Q: The target is an anti-sigma factor antagonist from Bacillota: MSLEVSKKYQEEQNVWIIKPVGEVDIYTSEEFKTLLVQSIEEKKSDLIVDGENLDYIDSTGLGVLISALKKAKEYEKSISIINIKPSIKKLFELTSLNKVFTIKE

The starting nanobody, numbered sequentially rather than by an antibody scheme, is: QVQLVESGGGLVQPGGSLRLSCAASGRTLTIYFDNWVRQPPGKGLEWVSGIFDDVDLRTYADSVEGRFTIIRDNDKKMVYLQMTSLKTEDTAVYYCARTELGPRLQIYEGQGTQVTVSS

Structure prediction before any mutation:
Amino acid sequence: MSLEVSKKYQEEQNVWIIKPVGEVDIYTSEEFKTLLVQSIEEKKSDLIVDGENLDYIDSTGLGVLISALKKAKEYEKSISIINIKPSIKKLFELTSLNKVFTIKE
Amino acid sequence: QVQLVESGGGLVQPGGSLRLSCAASGRTLTIYFDNWVRQPPGKGLEWVSGIFDDVDLRTYADSVEGRFTIIRDNDKKMVYLQMTSLKTEDTAVYYCARTELGPRLQIYEGQGTQVTVSS
Repeated sequence: MSLEVSKKYQEEQNVWIIKPVGEVDIYTSEEFKTLLVQSIEEKKSDLIVDGENLDYIDSTGLGVLISALKKAKEYEKSISIINIKPSIKKLFELTSLNKVFTIKE
Repeated sequence: QVQLVESGGGLVQPGGSLRLSCAASGRTLTIYFDNWVRQPPGKGLEWVSGIFDDVDLRTYADSVEGRFTIIRDNDKKMVYLQMTSLKTEDTAVYYCARTELGPRLQIYEGQGTQVTVSS
């Protein structure tokens, strides 16, 4: 449907805080991917996805997160996921991506 | 469509080694990752290890870390699980699985290969 993203760089920790608002699906995933990859490339940083306002993500969106993680690994950085809804947490668990990303409440 | 066929299981003594193979056929055009999962006798499925593509993004269950190594050979379309320092609790049917992260989530599993660790 729609996606808006706010982001904030925390210089002391060298980390982007990325807060998607709305839905990550086939219609919004390329925009989200570009934002994540460019943010990582700009600062060569870790990235935190704060899912507090993330209403929906599907397997296409999970693929975006993996693409971003591959970029972060080029700089020996990682991606953490926080504040996601139980339904989204179950999607990570179903796909075993909770073994790849650090998932915090 | 993807088909996965496991092989290399067998009977081995505690402390021994075994290498499982998973042959993948078919075409995958999306981002995917491969996993080994196992089912010990009388228990549910337990995730063992996973690998994304041919880079060093590999993960392991705590119970096997340091003893098992997952390896992917993209040229041969093979995924391996090199097992060492085997314990009786490693006895299980081992399955390889592929998760494709495209417009629809697709999970493929093989038929499994039996590993028995017994003196």

A: All structures and binding outcomes here are computed predictions, not measurements.

Q: What do tyrosine in place of the binder's Arg104 and tryptophan in place of Leu105 do to the interaction?

A: They are predicted to loosen it greatly, so the starting nanobody remains the working design. Leu105 rests against the target's Ser59 and Thr95, while Arg104 only grazes that serine. Tryptophan may be too bulky here, but the mutant cannot be placed reliably, and either substitution could be responsible.

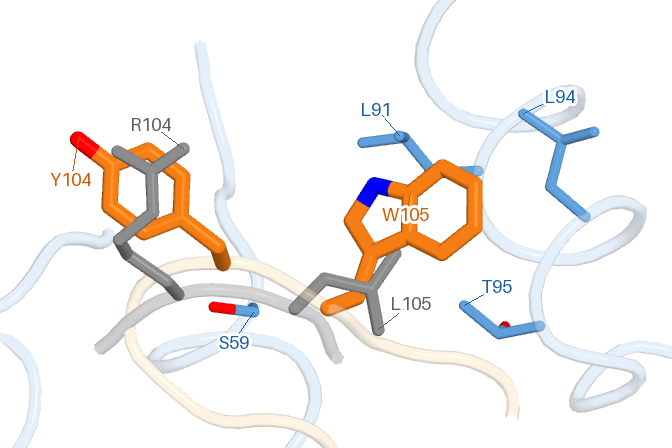
Tryptophan at 105 and tyrosine at 104 near target Ser59, Leu91, Leu94 and Thr95, with old side chains gray, new ones orange and target residues blue. Each close-up shows one of several predicted models, with close polar atoms joined by dashes; a bond that most other predictions lack is treated as absent in the text.

Q: Verdict on threonine in place of Ile31 and isoleucine in place of Arg104?

A: Neutral in the prediction, and neither is kept. Position 31 loses a faint contact with the target's Gly63, and isoleucine brushes target Ser59 as arginine does. Little appears to be at stake in either contact.

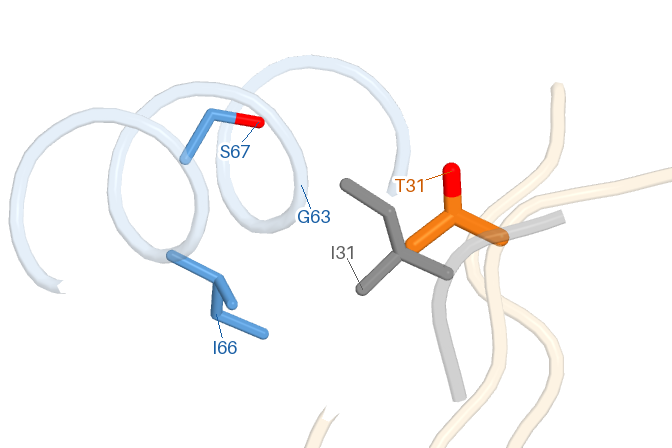
Threonine in place of Ile31, with target Gly63, Ile66 and Ser67.

Q: Any binding penalty from threonine in place of Asp53 and asparagine in place of Pro103?

A: Yes, a predicted penalty, so both are dropped. Asp53 has no stable partner, and Pro103 only skims the target's Ser59 and Thr60. The mutant's placement is uncertain, and these contacts don't explain the loss.

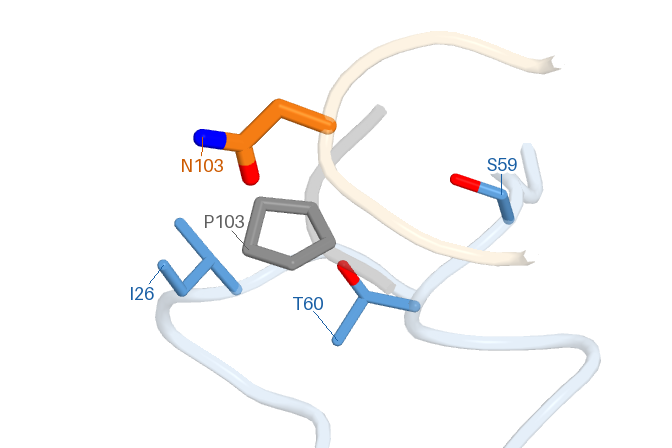
Asparagine in place of Pro103, with target Ile26, Ser59 and Thr60.

Q: Explain what isoleucine in place of Thr59 and glutamine in place of Pro103 do to binding.

A: They leave predicted binding about unchanged and are not adopted. Isoleucine settles against the target's Val100 and glutamine against its Ile26, where the old residues make only glancing contacts. Closer packing need not bring a gain.

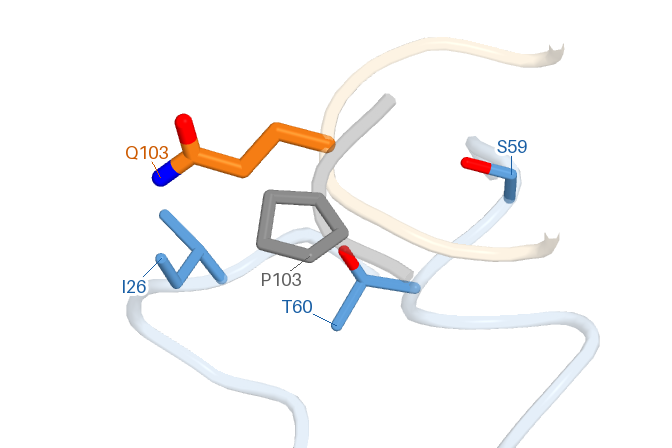
Glutamine in place of Pro103, with target Ile26, Ser59 and Thr60.

Q: How do isoleucine in place of Phe33 and serine in place of Gly102 affect the interaction?

A: They loosen the modelled interaction and are discarded. Phe33 lies against the target's Thr95 and Leu97, whereas isoleucine keeps only the leucine. Position 102 also loses its backbone hydrogen bond to target Ser59. New packing elsewhere, on the target's Lys99 and Thr95, apparently fails to compensate.

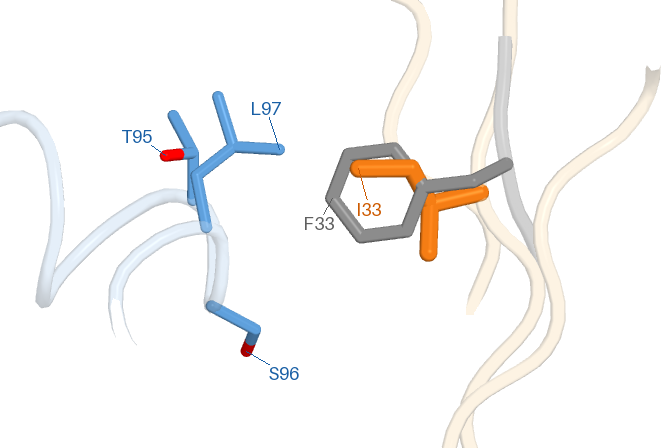
Isoleucine in place of Phe33, with target Thr95, Ser96 and Leu97.

Q: Verdict on isoleucine in place of Leu101, again with serine in place of Gly102?

A: Neutral, as computed, so the working design stands. Position 102 again loses its hydrogen bond to target Ser59, but the backbones of binder residues 101 and 103 now bond to that serine, which may offset the loss. Isoleucine keeps the target's Leu62 and adds its Ile66 and Leu97, while binder Phe33 shifts to target Ser96 and Val100.

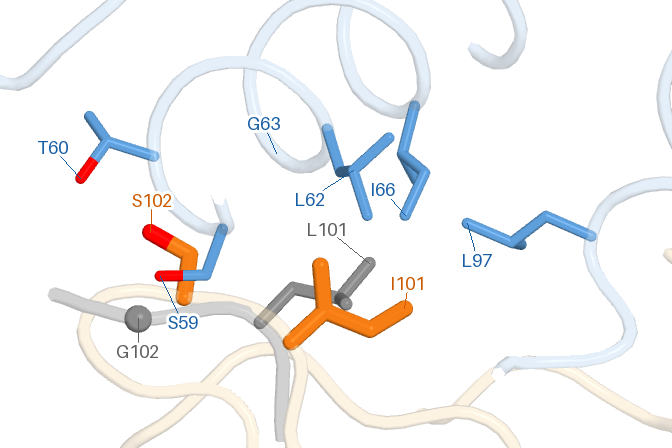
Isoleucine at 101 and serine at 102, with target Ser59, Thr60, Leu62, Ile66 and Leu97.

Q: Any penalty from glutamine in place of both Phe33 and Leu101?

A: Yes, a large predicted one, and neither is retained. The original side chains cover the target's Thr95, Leu97 and Leu62. Polar amides probably suit this largely hydrophobic surface poorly, though there is no dependable model of the mutant complex to show it.

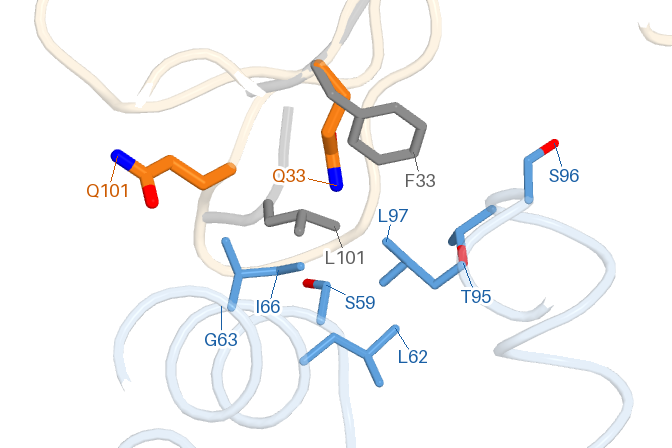
Glutamines at 33 and 101, laid onto the earlier design's pose, with target Leu62, Ile66, Thr95 and Leu97.

Q: Explain what tyrosine in place of Phe33 and glutamine in place of Gly102 do to binding.

A: Computed binding stays about level, and they are set aside. Tyrosine only grazes the target's Thr95, Ser96 and Val100. Glutamine brushes target Thr60 and lacks glycine's hydrogen bond. The thinner contacts don't explain why the mutant holds up.

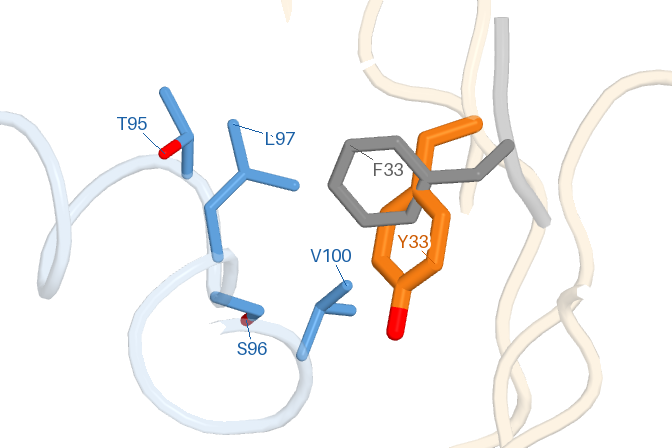
Tyrosine in place of Phe33, with target Thr95, Ser96, Leu97 and Val100.

Q: What do leucine in place of Phe33 and isoleucine in place of Thr59 do to the interaction?

A: Nothing notable; the predicted interaction holds, and the working design is unchanged. Leucine gives up the ring's packing and just reaches the target's Thr95 and Ser96. Isoleucine leans on target Lys99, perhaps making up the difference.

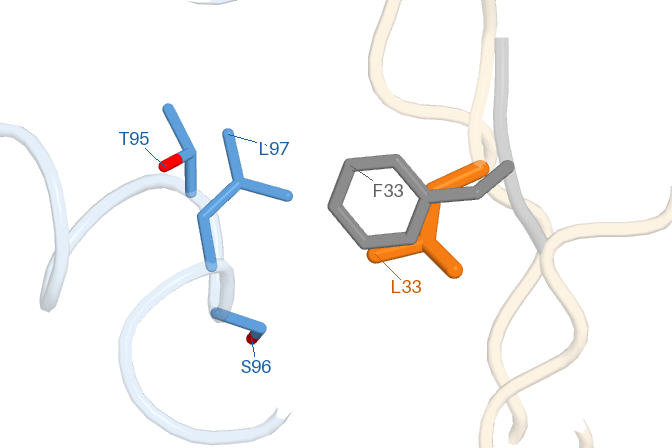
Leucine in place of Phe33, with target Thr95, Ser96 and Leu97.

Q: Verdict on serine in place of Asp54 and glutamate in place of Leu57?

A: Beneficial in the prediction, and both enter the working design. Leu57 rests on the target's Leu69; glutamate instead lies against its Val100 and Lys73, forming a salt bridge with the lysine. Binder Val55 takes over the Leu69 contact, and Ser54 lightly touches target Ile66 and Lys70, where aspartate has no steady partner. Pairing a charge while keeping the leucine covered plausibly helps, though neither substitution is tested alone.

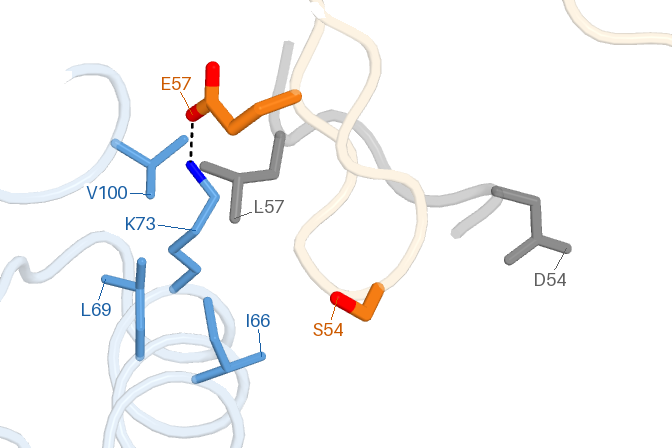
Glutamate at 57 and serine at 54, with target Ile66, Leu69, Lys73 and Val100.

Q: Any penalty from threonine in place of Phe33 and isoleucine in place of Leu101?

A: Yes, a heavy computed penalty, so both are rejected. Phe33 now sits against the target's Ile66 and Leu97, and Leu101 against its Leu62; the mutant has no trustworthy placement. Since isoleucine at 101 is tolerated in an earlier pairing, the small, polar threonine is the likelier cause.

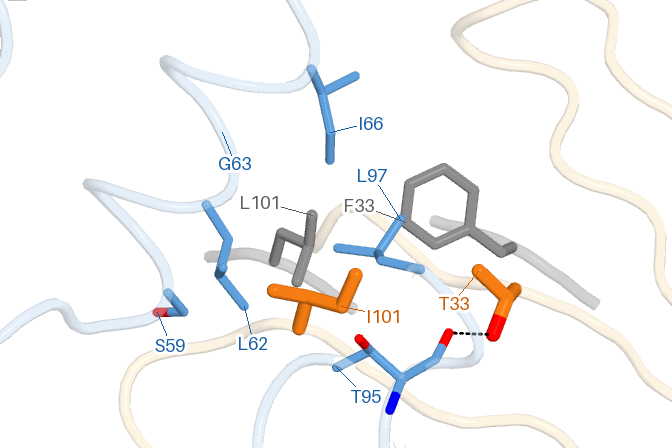
Isoleucine at 101 and threonine at 33, with target Leu62, Ile66, Thr95 and Leu97.

Q: Explain what aspartate in place of Glu57 and asparagine in place of Arg104 do to binding.

A: They severely impair predicted binding and are dropped. Arg104 hardly touches the target, but Glu57 makes the salt bridge to target Lys73. Aspartate has the same charge on a chain one carbon shorter and may not reach. That is an inference, as the mutant's position is unresolved.

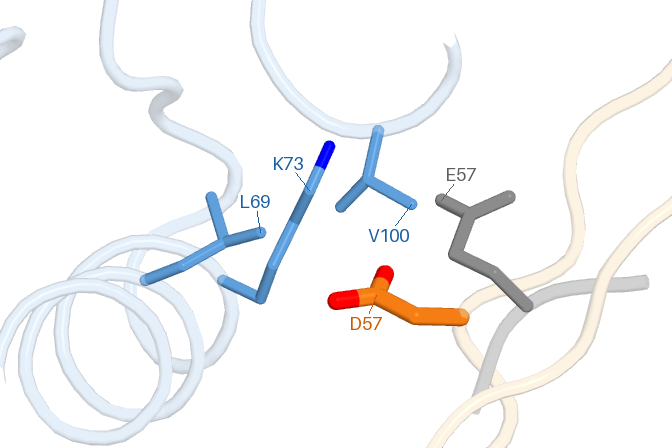
Aspartate in place of Glu57, with target Leu69, Lys73 and Val100.

Q: How do leucine in place of Phe52 and threonine in place of Arg104 affect the interaction?

A: They tighten the modelled interaction, and both are carried forward. Phe52 contacts the target's Ser96, Leu97 and Val100; leucine keeps the valine and picks up target Ile66. Binder Phe33 moves off that isoleucine onto target Ser96 and Val100, so the two side chains may share the surface better. Threonine only skims target Ser59, like arginine, but could still contribute.

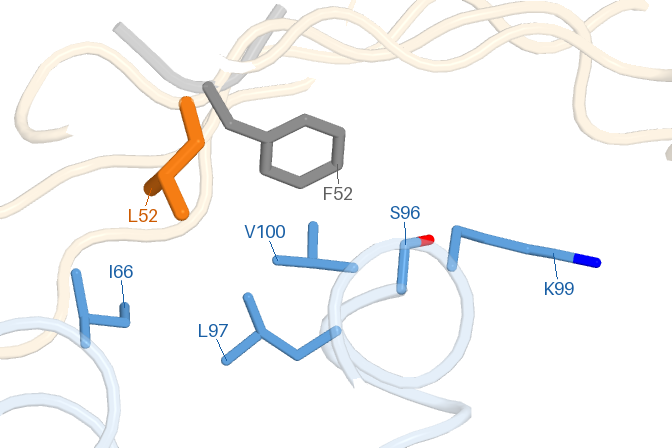
Leucine in place of Phe52, with target Ile66, Ser96, Leu97 and Val100.

Q: Verdict on lysine in place of Thr59 and leucine in place of Pro103?

A: Beneficial, by prediction, and both join the working design. Threonine by now rests on the target's Lys99, whereas lysine merely brushes that residue and Val100. Leucine keeps proline's faint contacts and adds one with target Ile26. Elsewhere, binder Glu57 packs more closely on target Lys73, while binder Ile31 and Leu105 lose some packing. The contacts offer no clear reason for the gain.

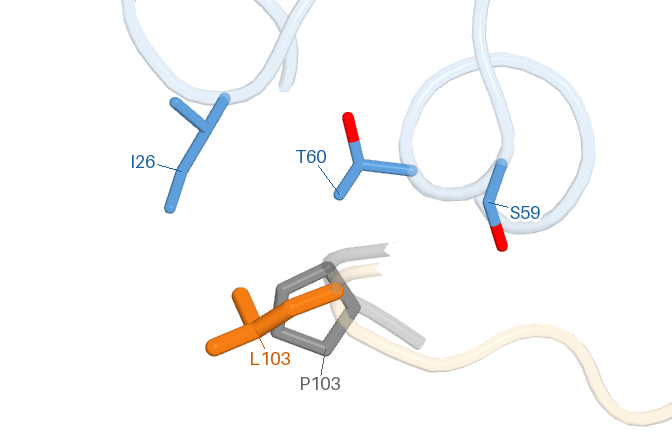
Leucine in place of Pro103, with target Ile26, Ser59 and Thr60.

Q: Any penalty from histidine in place of Ile31 and isoleucine in place of Leu52?

A: Yes, a large one is predicted, and neither is kept. Histidine retains the contact with the target's Ile66, adds its Gly63 and hydrogen-bonds to its Ser67. Isoleucine meets target Ile66 and Val100 just as leucine does. The contacts don't account for the loss, though burying a polar ring or branching closer to the backbone could carry a cost.

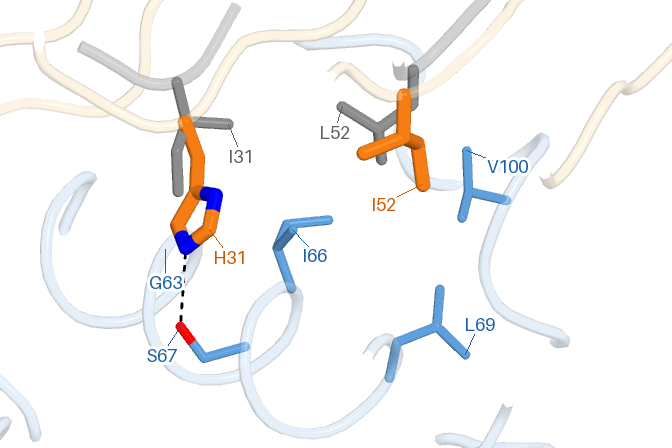
Isoleucine at 52 and histidine at 31, with target Gly63, Ile66, Ser67 and Val100.

Q: Explain what threonine in place of Asn35 and alanine in place of Val55 do to binding.

A: They sharply impair computed binding, so the working design stays. Val55 lies against the target's Leu69 and Lys70, and alanine holds neither. Threonine loses asparagine's light touch on target Thr95 and Ser96. The missing valine packing may be the main cost, and a new salt bridge from binder Asp53 to target Lys70 does not rescue the mutant.

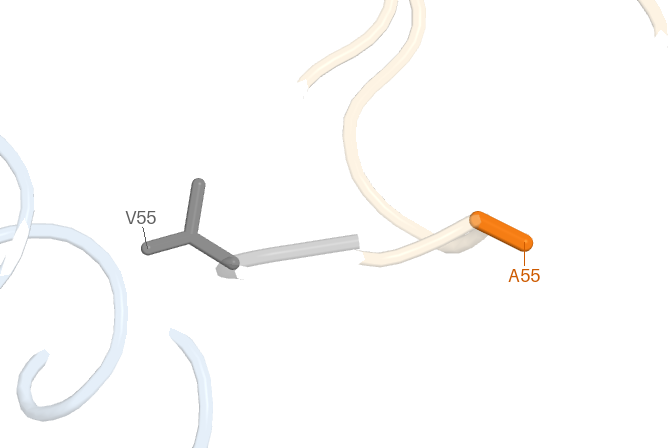
Alanine in place of Val55, with the old binder laid onto the new pose and no target residue near enough to draw.

Q: What do alanine in place of Ile31 and glutamate in place of Leu105 do to the interaction?

A: They are expected to loosen it greatly and are discarded. Ile31 now covers the target's Ile66, and Leu105 its Thr95. Shrinking one hydrophobic side chain and putting a charge on the other could undo both contacts, although the mutant complex is too uncertain to inspect.

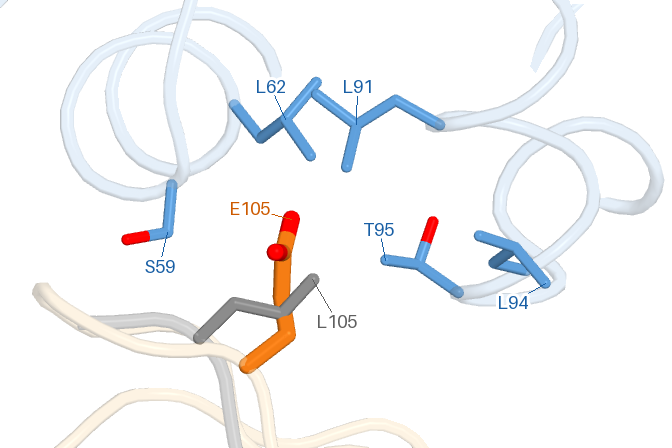
Glutamate in place of Leu105, with target Leu62, Leu91, Leu94 and Thr95.

Q: Verdict on asparagine in place of Lys59 and glutamine in place of Thr99?

A: Strongly detrimental in the prediction; neither is adopted. Binder Lys59 makes only glancing contacts, while binder Thr99 sits against the target's Thr95. The longer glutamine may not fit there, but the mutant has no reliable placement to confirm it.

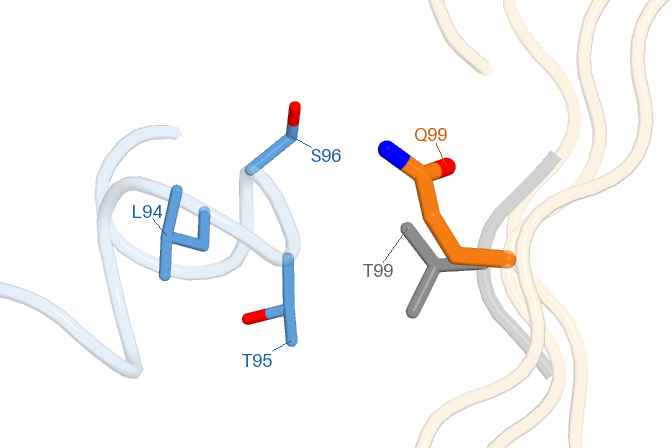
Glutamine in place of Thr99, with target Leu94, Thr95 and Ser96.

Q: Any penalty from asparagine in place of Thr104 and leucine in place of Ile107?

A: None predicted, and no bonus either, so they are left out. Position 104 still grazes the target's Ser59, and 107 still rests on its Leu94. This tolerance of asparagine at 104 also points to aspartate at 57 as the trouble in their earlier pairing.

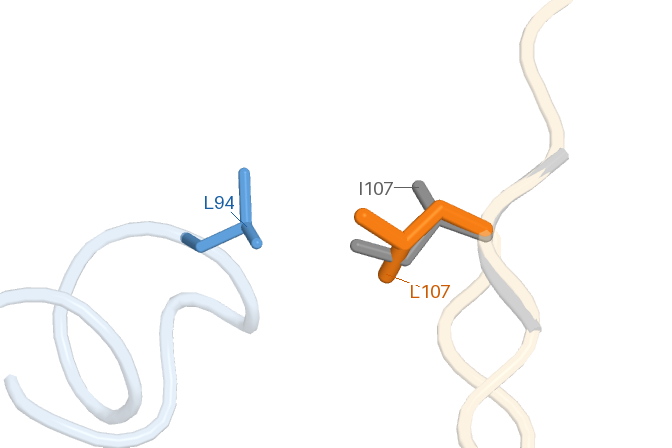
Leucine in place of Ile107, with target Leu94.

Q: Which design comes out best overall?

A: The current working design, whose interface is modelled with confidence and which is predicted to bind far better than the start. It carries Leu52, Ser54, Glu57, Lys59, Leu103 and Thr104: QVQLVESGGGLVQPGGSLRLSCAASGRTLTIYFDNWVRQPPGKGLEWVSGILDSVDERKYADSVEGRFTIIRDNDKKMVYLQMTSLKTEDTAVYYCARTELGLTLQIYEGQGTQVTVSS

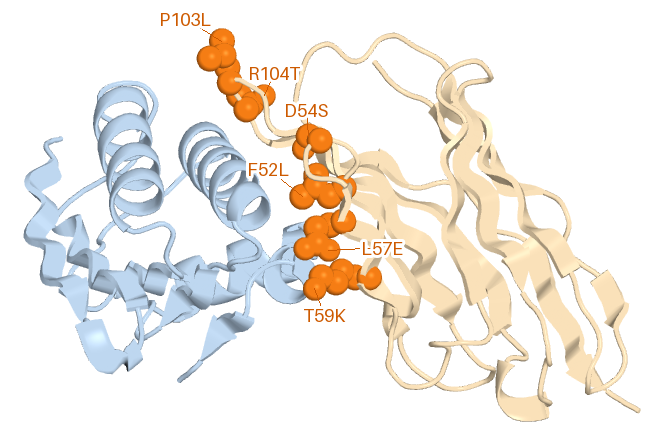
The whole final complex, with the target pale blue, the binder pale orange and side chains that differ from the start as orange spheres.

Q: What does this target want from a binder?

A: The predictions favor hydrophobic cover for its helices. Binder Ile31 and Leu52 meet target Ile66, Phe33 spans target Ser96, Leu97 and Val100, Val55 covers target Leu69, and Leu101 meets target Leu62. Binder Thr99, Leu105 and Ile107 line the target's Leu94 and Thr95, and Trp47 rests on its Lys99.

Among polar contacts, they favor a glutamate at 57, long enough to pair with target Lys73. The backbone hydrogen bond from Gly102 to target Ser59 persists, though some mutants manage without it. Position 104 accepts varied side chains, and 33 tolerates tyrosine or leucine in the pairings tried.

They disfavor small or polar replacements for the main hydrophobic residues, a shorter acid at 57, glutamine at 99, bulk or charge at 105, and histidine at 31 together with isoleucine at 52. Because the substitutions come in pairs, each lesson about a single position remains an inference.